The target, a thioredoxin family protein from an Acidobacteriota bacterium, had this sequence: MKVELYYFADCPSWQRARENLEHALQLEQISAHVEAILVTDSADVQLKRFIGSPTIRINGVDIEGAVAETQGYAYGCRVYADGTRTAGWPSVNQVRRALQRECRN

The starting binder, a nanobody, had this one: QVQLQESGGGLVQAGGSLRLSCAASERTDSFILIGWYRQAPGKEREFVATIFSNGYTYYADSVKGRFTISRDNAKNTVYLQMNSLKPEDTAVYYCAAIGPDSVDDYDYWGQGTQVTVSS

Predicted starting complex, target first:
């Protein structure tokens, strides 16, 4: 299982996203290395198909699903919603659901 | 303890404008994010707009192009400029923030300010 975390250096949220990602992996009993990938500038946004910081991909698929890229590529912050929760990083449960989907494959 | 106080609500005709203010007891760039939610009678609270500590902004689809969030760190204040108001924008508007020590949800909420948009 390939687990990637994309971020930019000034993102206030990416470490919390990493913490929740690592916690979700532990709860799902998945042994995977989290590859943290720095997005450096606007040109790198295009190369990495970056839709905002932080982005989590599991086997190349965004945790909000393939439709997430319809937001467009951007060097900026991203918002995650889970019910009425809205924050700059995904909840543990959002990440768990994405891991569970990829484990079914 | 951090306190948030909204002001600037009121009654306005459709197509009009209002500017809401959220005064914080601490610098607004010390929060991971600070922004606005709204709740109409009988509906769930919904996200409106936020500004991150690094200055980036994010908007709900329903308000993009009409609302602008901004801040003045010298005054510890976040603003929501609401233009082209519609009756469906009628709600109590809440300022809310996630602090640097927050675990996974909003730590701080204001008391709310009423916005009423008449047709």
């Amino acid at each position: 299982m390939k687990v990637e975390l994309y971020y930019f250096a000034d993102c206030p949220s990416w470490q919390r996203a990493r913490e929740n990602l690592e916690h979700a992996l532990q709860l799902e009993q998945i042994s995977a290395h989290v590859e943290a990938i720095l997005v450096t500038d606007s040109a790198d946004v295009q190369l990495k198909r970056f839709i905002g910081s932080p982005t989590i991909r599991i086997n190349g698929v965004d945790i909000e699903g393939a439709v997430a890229e319809t937001q467009g590529y951007a060097y900026g912050c991203r918002v995650y919603a889970d019910g009425t929760r809205t924050a700059g990083w995904p909840s543990v449960n959002q990440v768990r659901r994405a891991l569970q989907r990829e484990c079914r494959n | 303890q951090v306190q948030l106080q909204e002001s600037g609500g009121g009654l306005v005709q459709a197509g009009g404008s209002l500017r809401l203010s959220c005064a914080a007891s601490e610098r607004t760039d010390s929060f991971i994010l600070i922004g606005w939610y709204r709740q109409a009678p009988g509906k769930e609270r919904e996200f409106v707009a936020t500004i991150f500590s690094n200055g980036y902004t994010y908007y709900a689809d329903s308000v993009k192009g009409r609302f602008t969030i901004s801040r003045d760190n010298a005054k510890n204040t976040v603003y929501l400029q609401m233009n082209s108001l519609k009756p469906e924008d009628t709600a109590v508007y809440y300022c809310a923030a996630i602090g640097p020590d927050s675990v996974d949800d909003y730590d701080y909420w204001g008391q709310g300010t009423q916005v009423t948009v008449s047709s």

The site combined the target's loops, including Phe8, Asp10 to Ser13, Tyr75 to Val79, Gly88 and Trp89, with a strand from Arg85 to Ala87 and a polar helical face bearing Arg16, Glu19 and Asn20. The binder's CDR2 lay against the loops, while CDR1 and CDR3 spanned helix and strand, and its framework residues Tyr37 and Phe47 met target Thr86. Numbering is sequential along each chain.

All structures and effects came from computation, and none was measured. Each candidate was made from, and compared with, the working design, the best sequence up to that point. Substitutions always refer to the binder.

The first candidate was N54L/P100Q/D104Y. Asn54 had hydrogen-bonded to the backbone of target Asp10, and the Pro100 backbone to target Arg16. Asp104 had formed a salt bridge with target Arg85 and hydrogen bonds with target Asn20 and Trp89. Predicted affinity fell sharply, and no reliable pose emerged. Replacing two small polar side chains with bulkier ones probably disrupted these bonds.

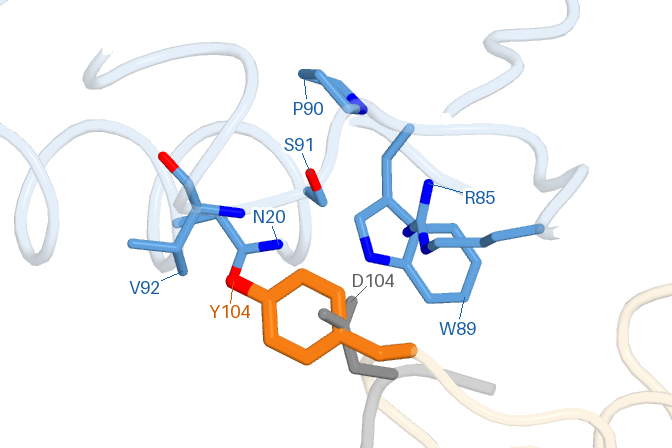
D104Y laid onto the starting pose near target Asn20, Arg85 and Trp89, with the old side chain gray, the new one orange and the target blue. Each close-up shows one of several predicted models, with close polar atoms joined by dashes; the discussion ignores those that don't recur across predictions.

I32E placed a carboxylate where isoleucine had rested against target Arg16 and Trp89. The modelled interaction got weaker, and its geometry became uncertain. Any attraction to the arginine apparently failed to repay the loss of isoleucine's fit.

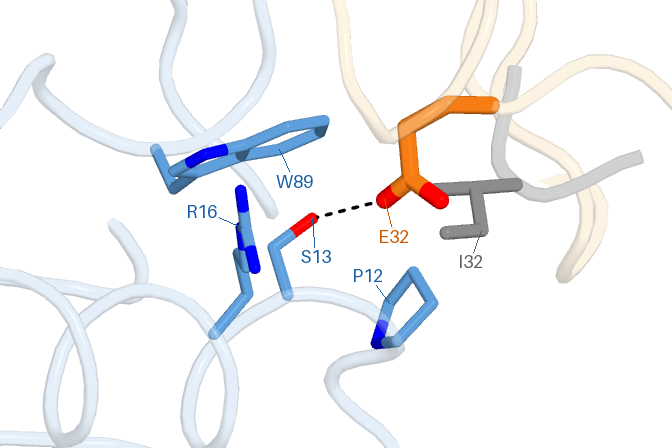
I32E beside target Arg16 and Trp89.

L33T/F52W/D104R altered the leucine touching target Ala87, the phenylalanine seated among target Pro12, Cys77, Val79 and Gly88, and the salt-bridging aspartate. It was predicted to weaken binding greatly. No dependable structure resulted, but repulsion from target Arg85 and crowding by the larger indole were both plausible causes.

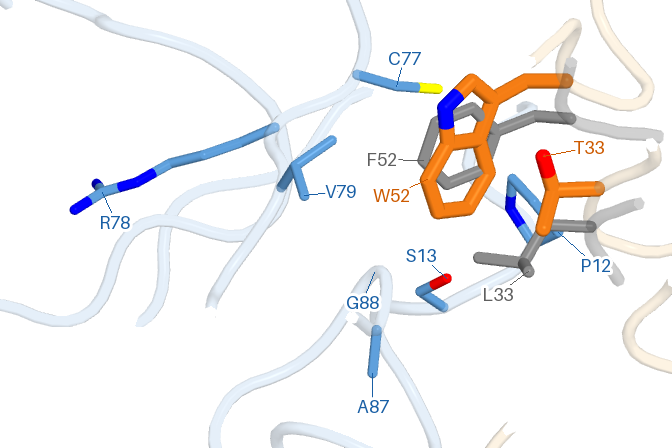
F52W and L33T among target Pro12, Cys77, Val79 and Ala87.

In Y58M/V103W/D104E, Tyr58 had lain against target Val79, Val103 had grazed target Arg16 and Trp89, and Asp104 had paired with target Arg85. Predicted affinity fell steeply, leaving the new contacts undefined. Glutamate kept the charge but may have carried it too far out, and losing the tyrosine at 58 could also have mattered.

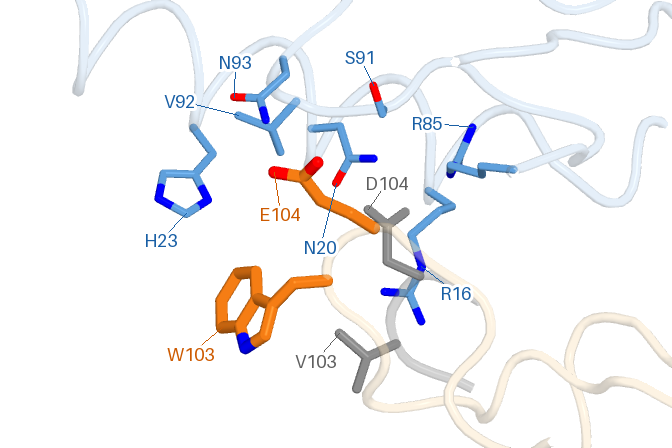
D104E and V103W near target Arg16, Asn20 and Arg85.

F52S/P100E/D104A removed the ring covering target Pro12, the proline bonded to target Arg16 and the carboxylate facing target Arg85. The modelled interaction got much weaker, and the binder could not be placed with confidence. Serine and alanine presumably supplied neither the packing surface nor the charge of their predecessors.

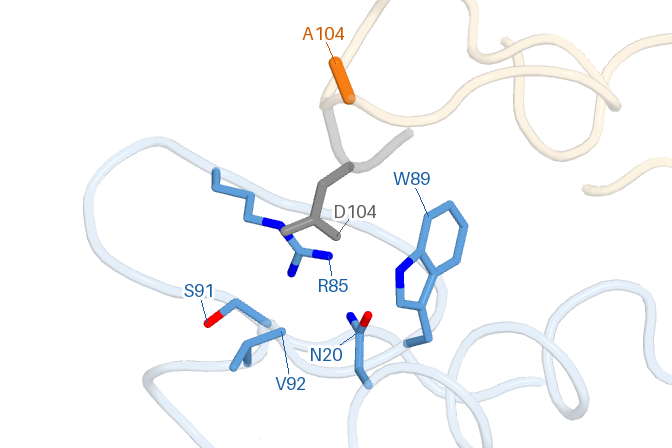
D104A laid onto the starting pose near target Asn20, Arg85 and Trp89.

S102G trimmed a CDR3 residue whose backbone hydrogen-bonded to target Arg16. Predicted affinity was essentially unchanged, and the working design kept its serine. Glycine made the same bond, which suggested that the side chain contributed little.

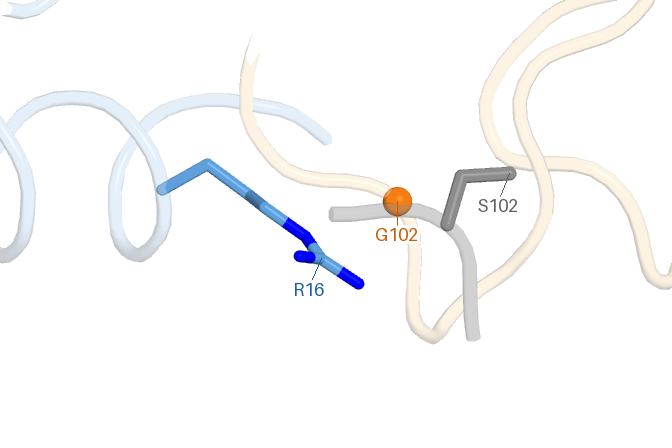
S102G beside target Arg16.

Y56Q/V103M/Y106H replaced two tyrosines and the peripheral valine. Tyr56 had covered target Phe8, Gly76 and Cys77 and bonded to the backbone of target Tyr75, while Tyr106 had both touched and bonded to target Thr86. The set was predicted to weaken binding, with no trustworthy pose. Glutamine and histidine can form hydrogen bonds but may have offered too little nonpolar surface.

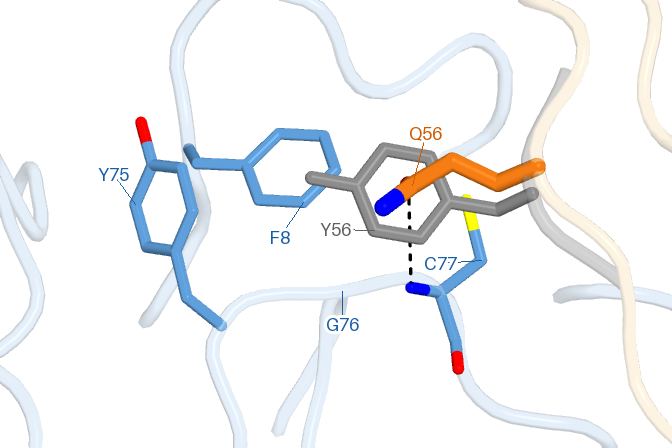
Y56Q near target Phe8, Tyr75, Gly76 and Cys77.

Y58F took only the hydroxyl from the ring lying on target Val79. Predicted affinity fell, and the pose became doubtful. That hydroxyl had shown no hydrogen bond to the target, so the contacts did not explain the loss.

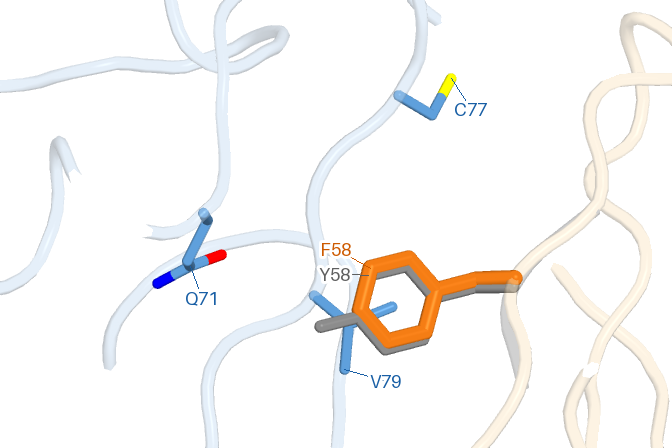
Y58F near target Gln71, Cys77 and Val79.

L33Y/Y56I/Y106S enlarged the residue on target Ala87 and removed the rings on target Phe8 and Thr86. The modelled interaction became far weaker. Without a credible pose, crowding at 33 and lost aromatic packing at 56 and 106 remained reasonable guesses.

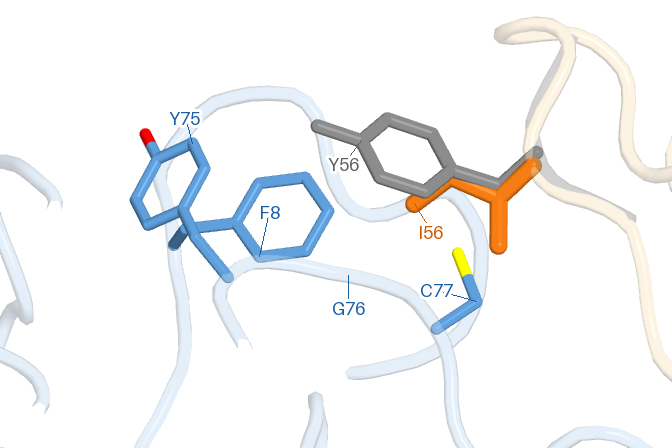
Y56I laid onto the starting pose near target Phe8 and Tyr75 to Cys77.

I32L moved a methyl branch within the side chain touching target Arg16 and Trp89. This was predicted to weaken binding, and the new contacts were unresolved. Since glutamate had also fared worse, the position seemed to depend on isoleucine's β-branched shape, beyond simple hydrophobicity.

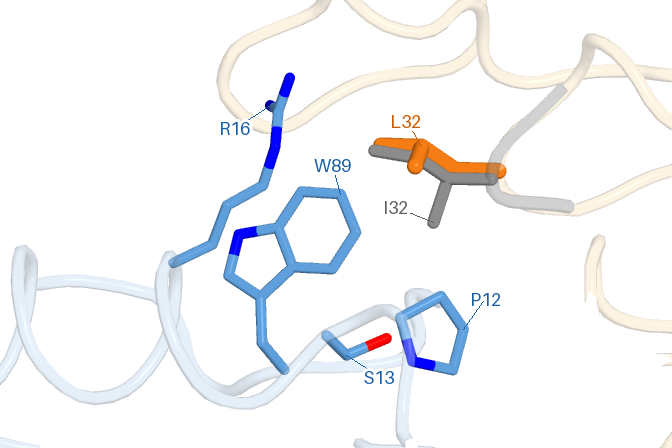
I32L beside target Arg16 and Trp89.

F52I/S102Q/D104Q changed the ring between target Pro12 and Cys77, the serine by target Arg16 and the aspartate paired with target Arg85. A large fall in predicted affinity followed, without a well-defined complex. Isoleucine lacks a flat face and glutamine cannot form a salt bridge, so either could have been responsible.

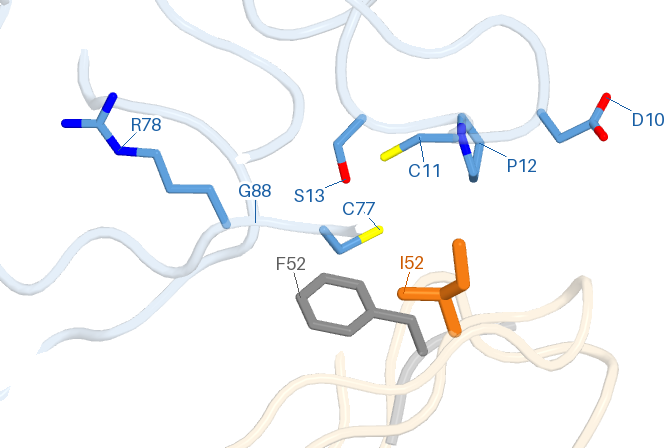
F52I among target Pro12, Cys77 and Gly88.

In S53Y/N54P/D101E, Ser53 and Asp101 had only brushed target Pro12 and Arg16, respectively, while Asn54 had bonded to target Asp10 and leaned on target Pro12. The modelled interaction got considerably weaker and gave no secure pose. Proline cannot donate a hydrogen bond and, with a bulky new neighbor, may have distorted CDR2.

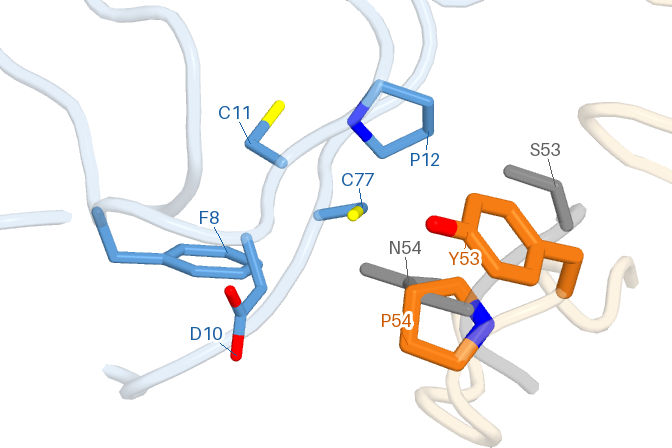
N54P and S53Y near target Asp10, Cys11 and Pro12.

I32L/S102G/V103K combined two earlier substitutions beside target Arg16 with a lysine in place of the valine that skimmed target Arg16 and Trp89. Predicted affinity fell, and the pose was uncertain. Leucine alone could have accounted for this, though a positive charge near the arginine may have contributed.

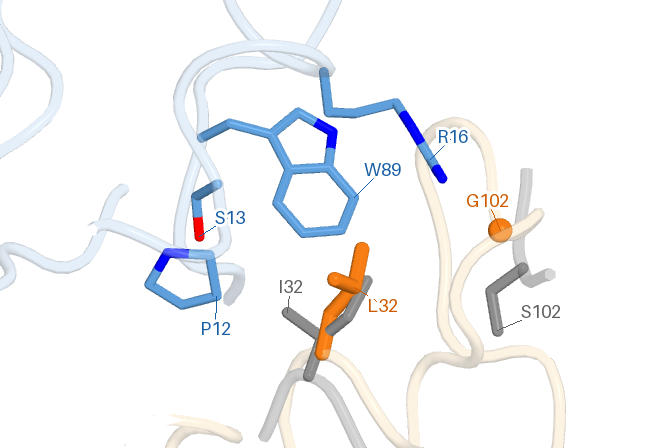
I32L and S102G near target Pro12, Arg16 and Trp89.

Y56F/D105G/Y106F removed the hydroxyls from the tyrosines bonded to the backbone at target Tyr75 and Thr86, along with an aspartate that had no persistent target contact. Predicted affinity rose, and this candidate replaced the starting sequence as the working design.

Phe56 lay against target Phe8, Tyr75, Gly76 and Cys77, and Phe106 stayed on target Thr86. The binder's Ile32, Leu33 and Tyr37 gained packing with target Pro12, Gly88 and Thr86, respectively. Meanwhile Ile32 left target Trp89, Tyr37 lost its bond to the target backbone, and Asp104 lost its bond to target Asn20. The rings seemed to matter more than their hydroxyls, which are costly to strip of water, and glycine may have let CDR3 settle. The three effects could not be separated.

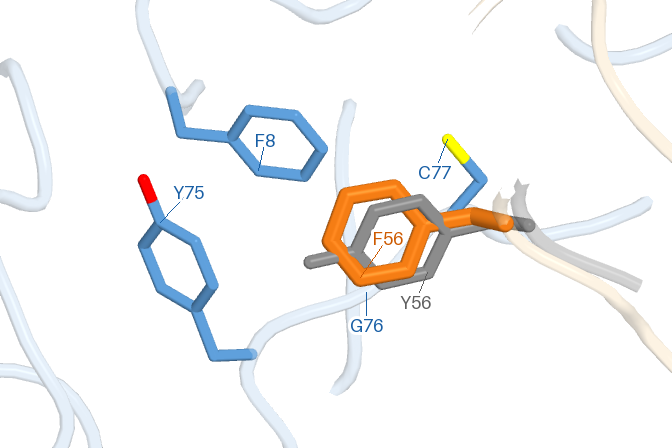
Y56F near target Phe8, Tyr75, Gly76 and Cys77.

In L33M/V103W/G105Y, Leu33 had rested on target Ala87 and Gly88, Val103 had grazed target Trp89, and Gly105 had lightly met target Arg85 to Ala87. The modelled interaction got stronger, and all three substitutions entered the working design. Trp103 reached target Asn20, Met33 kept only target Ala87, and Tyr105 found no lasting partner. The binder's Ile32 gained packing, and its Asp104 a hydrogen bond, with target Trp89. The indole's reach to the helix was a plausible source of the gain, though it was never tested alone.

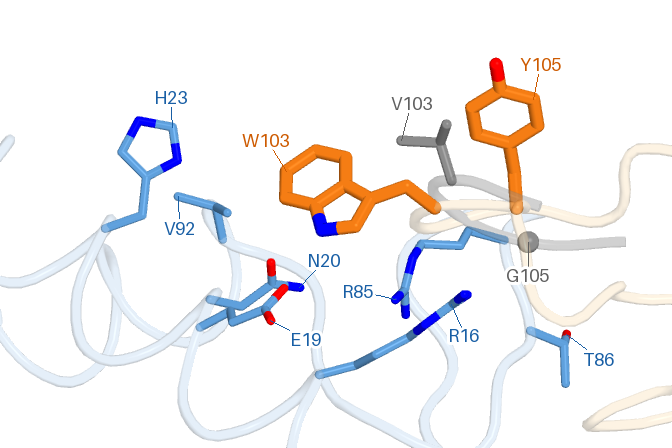
V103W and G105Y near target Arg16, Glu19, Asn20 and Arg85.

M33D/N54V/D104E replaced the methionine on target Ala87, the asparagine bonded to target Asp10 and the aspartate paired with target Arg85. Predicted affinity fell sharply, and no convincing complex formed. A buried charge at 33, a lost hydrogen bond at 54 and an overlong side chain at 104 were all possible causes.

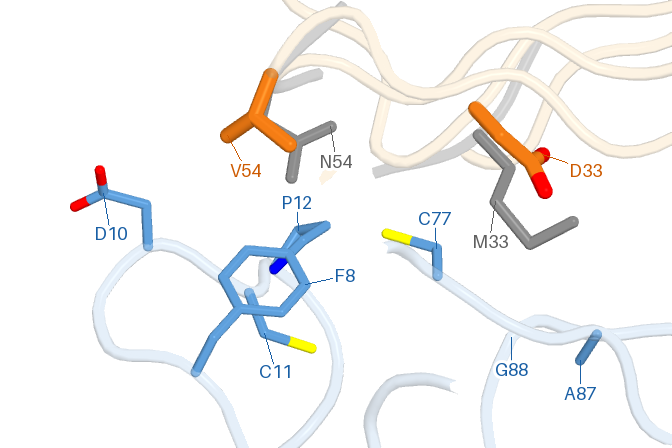
N54V and M33D near target Asp10, Pro12 and Ala87.

Y105G returned glycine to a position where tyrosine had made no consistent target contact. It was predicted to strengthen binding and was kept. Gly105 again brushed target Arg85 to Ala87, and Met33 gained target Gly88. Ile32 lost its packing with target Trp89, while Asp104 lost both its bond to that residue and its salt bridge to target Arg85. The contacts alone did not explain the gain, but glycine's small size or flexibility may have eased CDR3 against the strand.

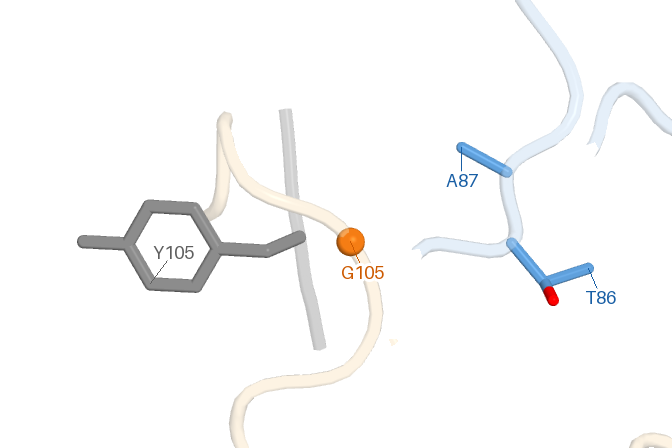
Y105G beside target Thr86 and Ala87.

That candidate was the best overall. It differed from the start by L33M/Y56F/V103W/D105G/Y106F and had a confidently modelled interface, far higher predicted affinity and this sequence: QVQLQESGGGLVQAGGSLRLSCAASERTDSFIMIGWYRQAPGKEREFVATIFSNGFTYYADSVKGRFTISRDNAKNTVYLQMNSLKPEDTAVYYCAAIGPDSWDGFDYWGQGTQVTVSS

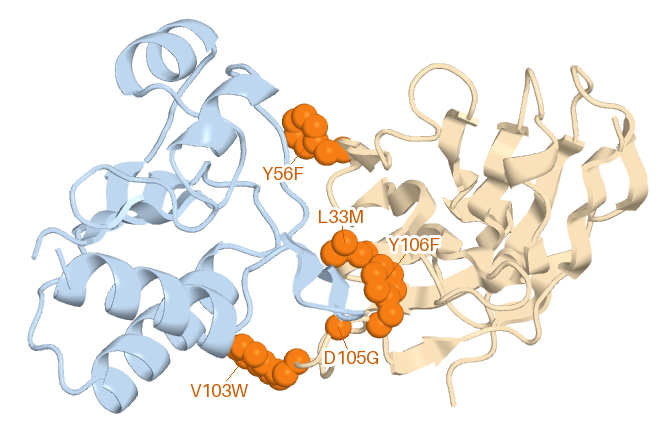
The final complex, with the target pale blue, the binder pale orange and the side chains that differ from the start as orange spheres.

The predictions favored a binder that covered this target's loops and strand with aromatic rings: Phe52 among target Pro12, Cys77, Val79 and Gly88, Phe56 on target Phe8 and Tyr75 to Cys77, Tyr58 on target Arg78 and Val79, and Tyr37, Phe47 and Phe106 around target Thr86. Nonpolar Met33 and Ile98 suited target Ala87, and Asn54 supplied a hydrogen bond to the backbone of target Asp10. At the helix, Ile32 and Trp103 lay against target Arg16, the latter also reaching target Glu19, while the binder's backbone at 100 and 102 bonded to the same arginine. Glycine was preferred to tyrosine at 105.

The predictions disfavored leucine or glutamate at 32 and the loss of the Tyr58 hydroxyl. Every candidate that replaced Phe52, Asn54 or Asp104 fared far worse, although each carried other substitutions too. The models therefore supported keeping all three, even though Asp104 had no steady target contact in the final complex and may have served partly to shape CDR3.